The surface this antibody covers is largely helical and crowded with arginines, with a small hydrophobic patch alongside. It belongs to an excisionase family DNA binding protein from Actinomycetes, and the binder is an Fv, a pair of heavy and light variable domains. Every structure and every verdict on binding here comes from computation, not experiment.

Target sequence: MERLLSVDDAAKVLGTTARFPRRLIAERRIRFVRVGRHVRIPESELQGFIDEGTVERLRLYPAGSG

Starting Fv: VH: QVQLQESGAELMKPGASVKLSCKTSGYTFTNFYIEWLKQRPGHGLEWVGEIYPDDGDTKYNEKFKGRATFTADTSSNMAYMQLSSLTTEDSAIYYCAREYRGKDGGLGYWGQGTSVTVSS VL: DIVMTQSPSSLSVSAGEKVTLSCKSSQSLYSSFLGVNQLAWYQQKPGQAPKLLIYGASTRYSGVPDRFTGSGSGTDFTLTISSVQAEDLAVYYCQNLYSDVLTFGAGTKLELK

A model of the two together, with the target as the first chain:
Amino acid sequence: MERLLSVDDAAKVLGTTARFPRRLIAERRIRFVRVGRHVRIPESELQGFIDEGTVERLRLYPAGSG
Amino acid sequence: QVQLQESGAELMKPGASVKLSCKTSGYTFTNFYIEWLKQRPGHGLEWVGEIYPDDGDTKYNEKFKGRATFTADTSSNMAYMQLSSLTTEDSAIYYCAREYRGKDGGLGYWGQGTSVTVSS
Amino acid sequence: DIVMTQSPSSLSVSAGEKVTLSCKSSQSLYSSFLGVNQLAWYQQKPGQAPKLLIYGASTRYSGVPDRFTGSGSGTDFTLTISSVQAEDLAVYYCQNLYSDVLTFGAGTKLELK
């Protein structure tokens, strides 16, 4: 069962205010779900966003994209 | 063009309640916090709190908790602040404001301010 | 809450002079995730709403003249006006954006001789 983070929880993980996760959601830079009227961010989506922003030792690109 | 248009001046008695409005245009209302600020003459700016119109989530400065109530009407792009149990200390100019953009932005857009005067 | 302390409370200068306004926070405003100091500066002219001048401690907001420069990091920040003009008569506020509770300094009033 994947954990669904509130905006405030996501902000704590990122070390930001709630305004930043709200920005990510509004600009469609992260996937989210609605639970009732509340927005939640799956933990895996937040981790993926963090990982994409991290400088990596090696980067692999998909072959034959087009 | 982003615009925030606030309601007109209010003359109030102690103990009354006032409801201030902030009409927004030129952007997607549900995508940004609306910040409310208070400025008394001779005093600086004081944050009252904020609302996120998409889901109605609010945060209040502890000084105003229990007396200030924020609402938003997404059908009309209107944000509201109600302040109850008014005293002369509540006499001030009240602003609505919106952040500019991004993760490190400031309050880039401001209403013109609403003067509230509380006198006995 | 993060306490924002501005100095001086007021100053009076001649047009063309360079001024430096100080803002200090009770804790660091540096966000390691965002890579920026989350501090803003505002100008408020008499009878007007505040206007954003600087965000991210050092980034000029759209339309702000080059004579306004924000600098500093951590807990110590400055706003420099390289050549003050008559239109710069205002109160200048700094503001923390690091916490969910937004706090402002008490302001520095700039007067022209």

Binder residues carry the prefix H: or L: for the heavy or light chain, and target residues have no prefix. Numbering is sequential along each chain rather than by an antibody scheme.

In the starting model, acidic heavy-chain residues form salt bridges with the arginines: H:Glu50 with Arg19, H:Asp55 and H:Asp57 with Arg22, H:Glu99 with Arg23, and H:Asp54 with Arg34. The light chain covers the patch around Leu14 and Phe20. Each mutant is compared with the parent sequence, meaning the best design so far.

The first mutant has arginine in place of H:Tyr33, a CDR-H1 residue that lies against Arg19 and Arg22 and hydrogen bonds to the latter. The substitution is predicted to be severely damaging. The complex cannot be modelled reliably, so new contacts are unknown, but a positive charge between two arginines is a likely source of repulsion.

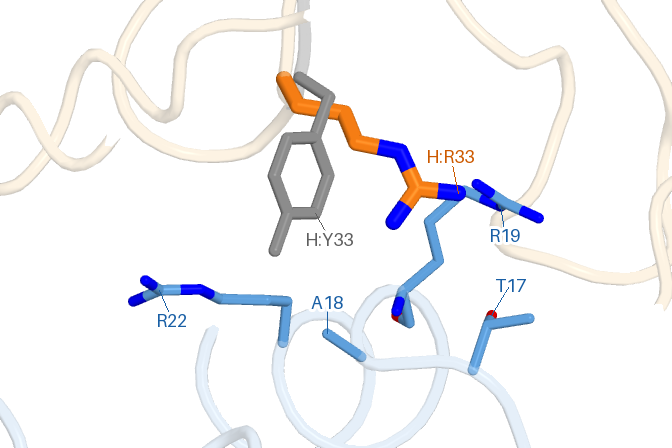
Arginine (orange) in place of H:Tyr33 (gray), overlaid on the parent pose, with target residues including Arg19 and Arg22 in blue. Only one of the repeated predictions is pictured each time, with dashes for its possible hydrogen bonds; only those that persist from model to model count as bonds in the text.

Next comes tryptophan in place of L:Leu102, which only grazes Arg19 from CDR-L3. This is predicted to be damaging. No dependable binding pose emerges, and one possibility is that the indole ring needs more room than the position offers.

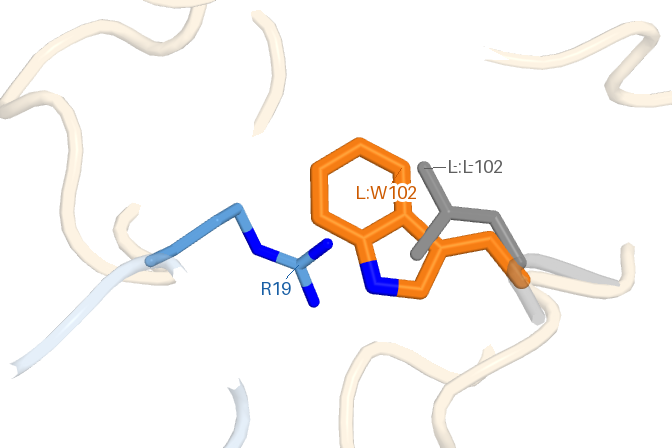
Tryptophan in place of L:Leu102, overlaid on the parent pose beside Arg19.

Phenylalanine in place of H:Tyr33 keeps the ring that rests on Arg19 and Arg22 and removes the hydroxyl. The predicted effect is severely damaging. There is no trustworthy pose to inspect, but since only the hydroxyl differs, the tyrosine's hydrogen bond to Arg22 probably matters a great deal.

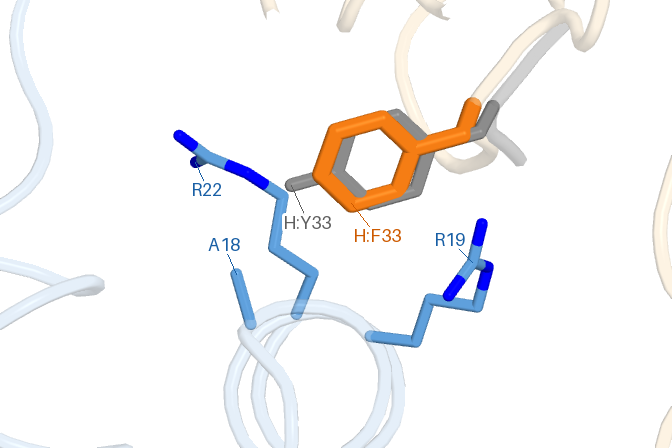
Phenylalanine in place of H:Tyr33, with Ala18, Arg19 and Arg22.

In CDR-H2, lysine in place of H:Asp55 changes a residue that forms a salt bridge with Arg22 and a backbone hydrogen bond with Arg37. This mutant is predicted to be highly damaging. Its placement on the target is uncertain, though the charge reversal presumably turns attraction to Arg22 into repulsion.

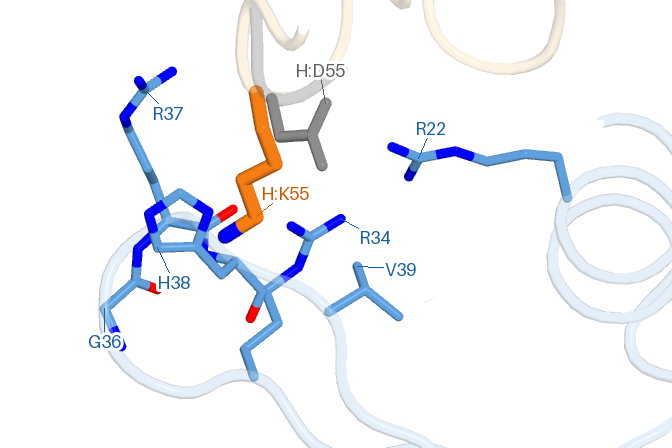
Lysine in place of H:Asp55, overlaid on the parent pose near Arg22, Arg34 and Arg37.

The same loop now takes arginine in place of H:Tyr52, whose ring leans on Arg22. The substitution is predicted to be tolerated, with no real gain, so it is not kept. The new arginine hydrogen bonds to the backbone of Arg22 and touches Ala26. The binder also shifts: H:Asn31 leaves Arg23 and Ala26, H:Tyr33 picks up both, and H:Phe32 moves from Arg23 to Glu27. These gains and losses seem to cancel.

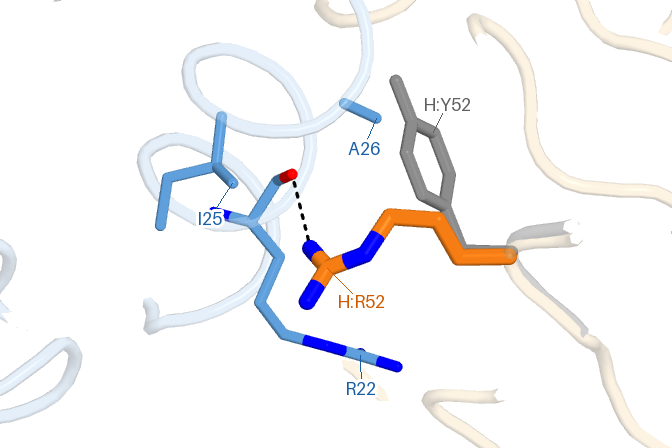
Arginine in place of H:Tyr52, with the parent overlaid on the new pose near Arg22, Ile25 and Ala26.

A double mutant combines phenylalanine in place of H:Tyr33, the partner of Arg19 and Arg22, with histidine in place of L:Phe33, which sits against Leu14, Thr16, Phe20 and Phe49 from CDR-L1. Together they are predicted to be severely damaging, and no reliable pose results. The heavy-chain substitution does similar harm alone, so the histidine's effect cannot be judged.

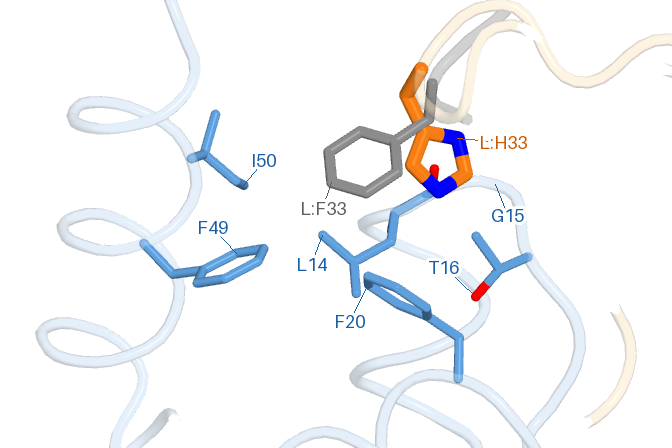
Histidine in place of L:Phe33, overlaid on the parent pose among Leu14, Thr16, Phe20 and Phe49.

One position along, aspartate in place of L:Leu34 alters a side chain in contact with Thr16 and Phe20. The prediction is that this is highly damaging. The model cannot place the mutant with confidence, but a carboxylate would probably have to shed water against Phe20 with little in return.

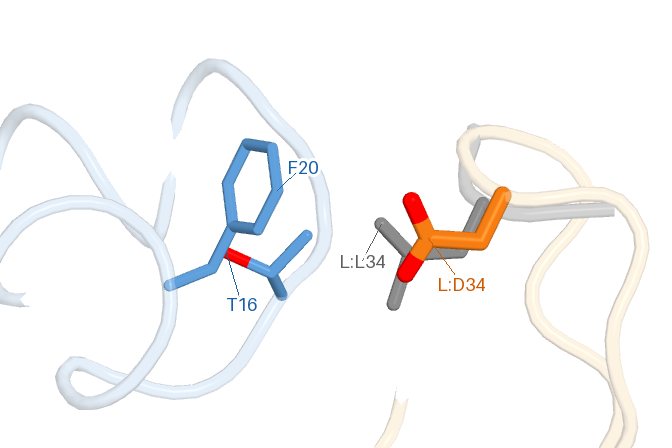
Aspartate in place of L:Leu34, overlaid on the parent pose beside Thr16 and Phe20.

The next mutant puts threonine in place of L:Asp100 in CDR-L3. The aspartate touches Thr17, hydrogen bonds to the backbone of Ala18 and lies near the like-charged Asp8. The substitution is predicted to be strongly advantageous, and this mutant becomes the parent sequence. Threonine gives up those contacts and makes a backbone hydrogen bond with Arg19. Relief from repulsion by Asp8, together with the new bond, plausibly outweighs what is lost.

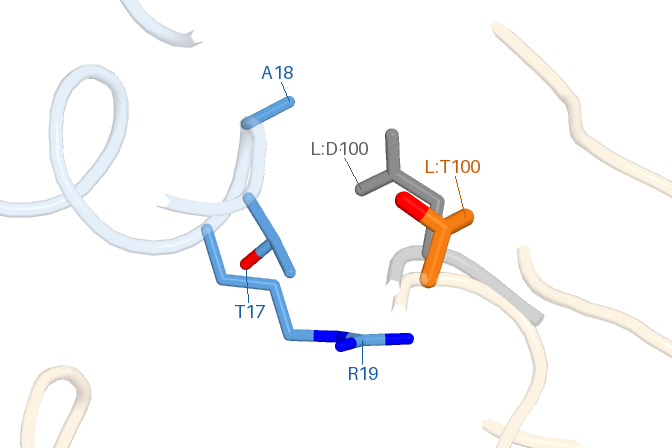
Threonine in place of L:Asp100, with Thr17, Ala18 and Arg19.

In CDR-H3, proline in place of H:Lys103 changes a residue that rests on Phe20. This is predicted to be advantageous, and it joins L:Thr100 in the parent sequence. Proline contacts Arg19 and Arg23 as well as Phe20, while L:Leu34 loses touch with Thr16. The benefit may come from removing a positive charge near the arginines, from stiffening the loop, or from both.

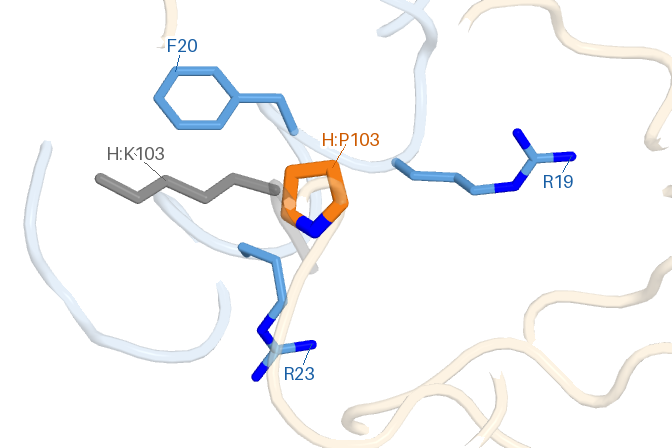
Proline in place of H:Lys103, with Arg19, Phe20 and Arg23.

Glutamate in place of H:Asp57 lengthens a CDR-H2 side chain that pairs with Arg22 and sits close to Asp8. It is predicted to be tolerated, leaving the parent sequence unchanged. The salt bridge survives and the close approach to Asp8 disappears. The contacts do not explain why that brings no gain.

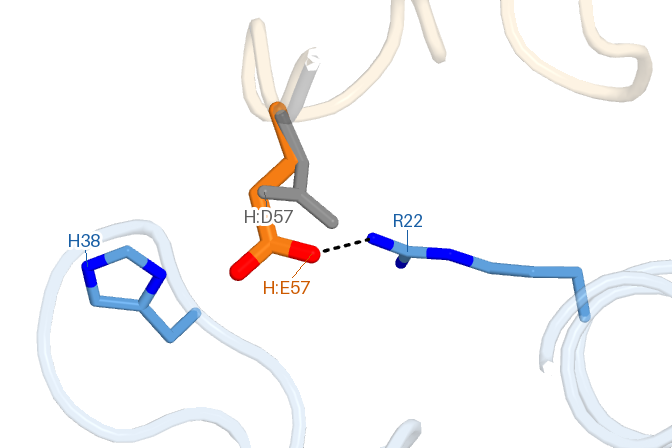
Glutamate in place of H:Asp57, with Arg22 and His38.

Leucine in place of L:Phe33 removes the aromatic ring that meets Leu14, Thr16, Phe20 and Phe49. The prediction is for a tolerated, essentially neutral change, and the parent sequence stays as it is. Leucine still reaches Leu14 and Phe20, which suggests that hydrophobic cover of those two is enough.

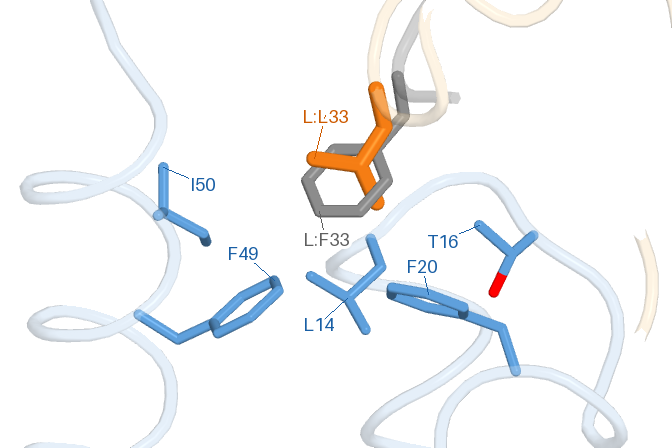
Leucine in place of L:Phe33, with Leu14, Thr16, Phe20 and Phe49.

Another mutant has glutamine in place of H:Tyr52, the ring against Arg22. This substitution is predicted to be severely damaging, and it leaves the binding geometry unresolved. Given the earlier result with arginine, the position may need a large side chain with a flat end, and glutamine may lack the reach.

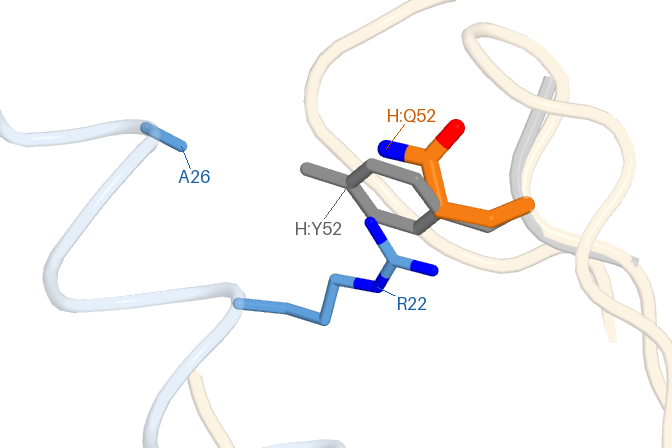
Glutamine in place of H:Tyr52, overlaid on the parent pose near Arg22 and Ala26.

Glutamate in place of H:Phe32 puts an acid in CDR-H1 where a ring lies against Arg23. The result is predicted to be damaging. Glutamate does form a salt bridge with Arg23, but that arginine loses its backbone hydrogen bond with H:Asn31 and its contact with H:Pro103. The charge pair apparently fails to repay the loss of the ring and these neighbouring interactions.

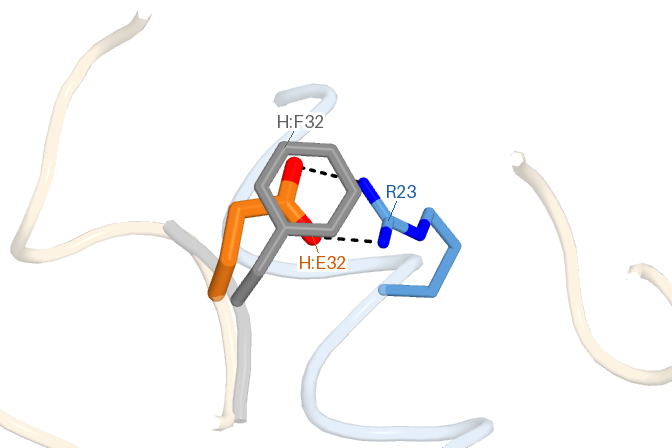
Glutamate in place of H:Phe32, beside Arg23.

Serine in place of H:Arg101 shortens a CDR-H3 residue that only brushes Arg23 and Glu27. It is predicted to be tolerated, without benefit, and is not carried forward. Serine is just as loosely engaged, so this position probably lies too far out for its charge to count.

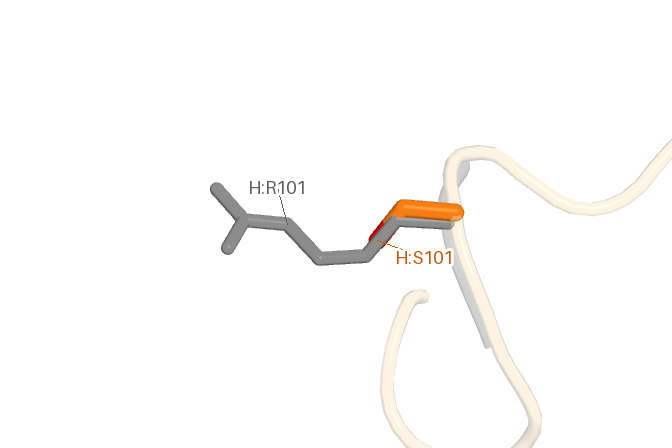
Serine in place of H:Arg101, with no target residue near enough to draw.

In CDR-L3, tyrosine in place of L:Leu97 enlarges a residue in marginal contact with Arg19. This too is predicted to be tolerated, and the parent sequence is retained. Tyrosine engages Arg19 no more closely, so its extra bulk seems to add nothing to the interface.

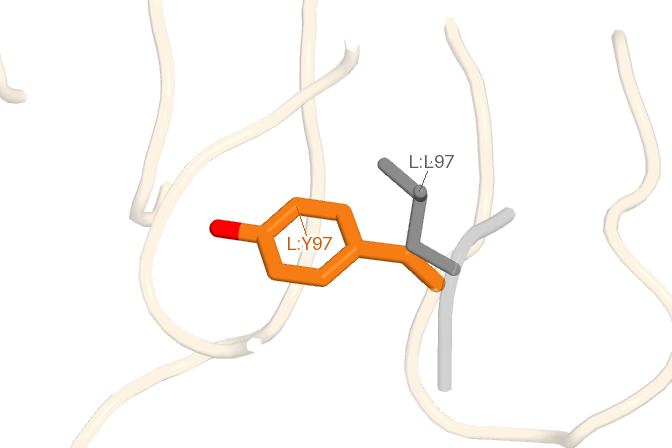
Tyrosine in place of L:Leu97, with no target residue within drawing range.

Two substitutions then arrive together: lysine in place of H:Tyr33 and threonine in place of H:Tyr52. Both tyrosines contact Arg22, and H:Tyr33 also meets Arg19. The pair is predicted to be highly damaging, with no credible pose. Blame cannot be divided, but removing both rings around Arg22 while adding a positive charge is a likely cause.

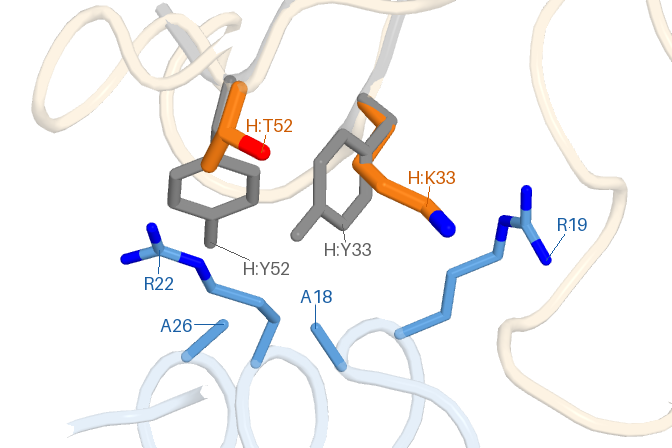
Lysine in place of H:Tyr33 and threonine in place of H:Tyr52, overlaid on the parent pose near Ala18, Arg19, Arg22 and Ala26.

Leucine in place of H:Phe32 exchanges the ring on Arg23 for a branched hydrophobic group. The substitution is predicted to be severely damaging. Leucine still touches Arg23, but H:Asn31 loses its backbone hydrogen bond there, H:Pro103 loses Arg19, and H:Glu99, which pairs with Arg19 in the current parent, switches to Arg23. As with glutamate, losing the flat aromatic face appears to unsettle the surrounding contacts.

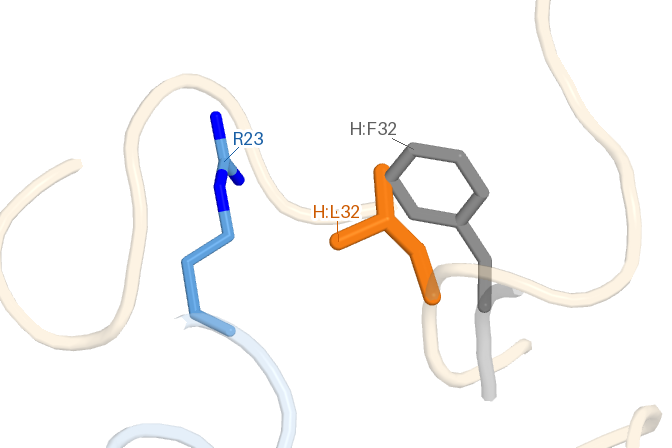
Leucine in place of H:Phe32, beside Arg23.

Tryptophan in place of H:Phe32, the ring on Arg23, is now combined with leucine in place of L:Phe33, the ring on Leu14, Thr16, Phe20 and Phe49. This mutant is predicted to be advantageous, and both substitutions enter the parent sequence. Tryptophan lies against Arg23 and leucine keeps Leu14 and Phe20, although H:Glu99 loses its salt bridge with Arg19 and H:Pro103 its contact with Arg23. Because the leucine alone is neutral in the same parent, the gain probably comes from tryptophan, at least in this pairing. Its broader ring may suit the arginine better, though the contacts alone do not show this.

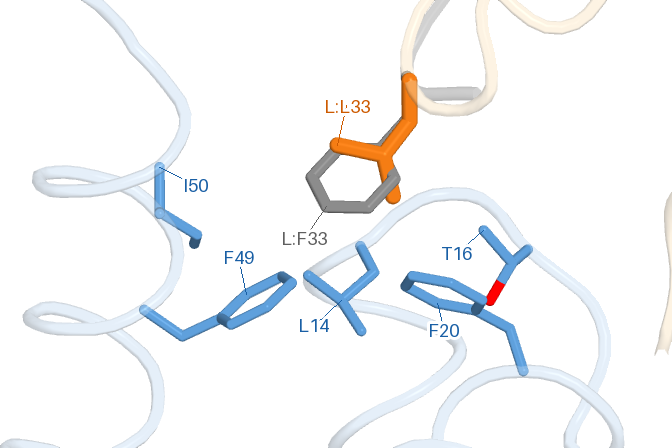
Leucine in place of L:Phe33 in the double mutant, with Leu14, Thr16, Phe20 and Phe49.

That mutant is the best design overall and is predicted to bind far better than the starting Fv. It carries tryptophan in place of H:Phe32, proline in place of H:Lys103, leucine in place of L:Phe33 and threonine in place of L:Asp100. In its confidently modelled interface, Arg19 also has a salt bridge with H:Glu35, a backbone hydrogen bond with L:Ser99 and a contact with L:Leu102.

Final Fv: VH: QVQLQESGAELMKPGASVKLSCKTSGYTFTNWYIEWLKQRPGHGLEWVGEIYPDDGDTKYNEKFKGRATFTADTSSNMAYMQLSSLTTEDSAIYYCAREYRGPDGGLGYWGQGTSVTVSS VL: DIVMTQSPSSLSVSAGEKVTLSCKSSQSLYSSLLGVNQLAWYQQKPGQAPKLLIYGASTRYSGVPDRFTGSGSGTDFTLTISSVQAEDLAVYYCQNLYSTVLTFGAGTKLELK

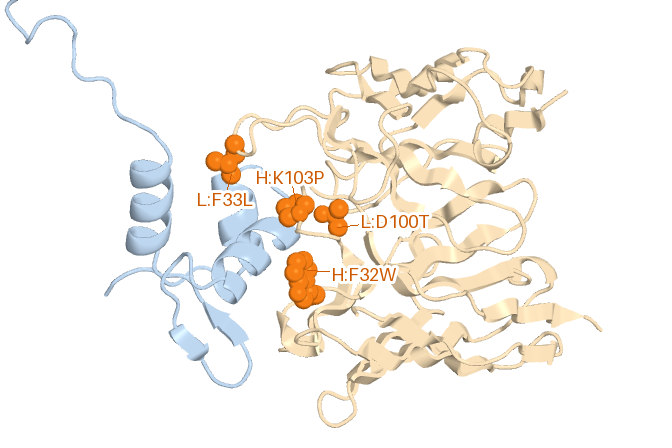
The whole final complex, with the target in pale blue, the binder in pale orange and the side chains that differ from the start as orange spheres.

Against this target, the predictions favor a binder that surrounds the arginines with both aromatic rings and acids. They favor tyrosine, hydroxyl included, at H:33 against Arg19 and Arg22, and an aromatic ring at H:32 against Arg23, probably best as tryptophan. H:52 suits tyrosine, with arginine workable in a shifted pose. The modelled salt bridges come from H:Glu35 and H:Glu50 at Arg19, H:Asp55 and either acid at H:57 at Arg22, H:Asp54 at Arg34 and H:Lys59 at Asp8, although only H:55 and H:57 among these are tested by substitution.

Around Leu14 and Phe20, the predictions favor hydrophobic side chains at L:33 and L:34 and proline at H:103, while near Asp8 they prefer neutral threonine to aspartate at L:100. They argue against positive charge at H:33 or H:55, an acid at L:34, glutamine at H:52 and a bulky tryptophan at L:102. They also argue against giving up the ring at H:32, even in exchange for a salt bridge.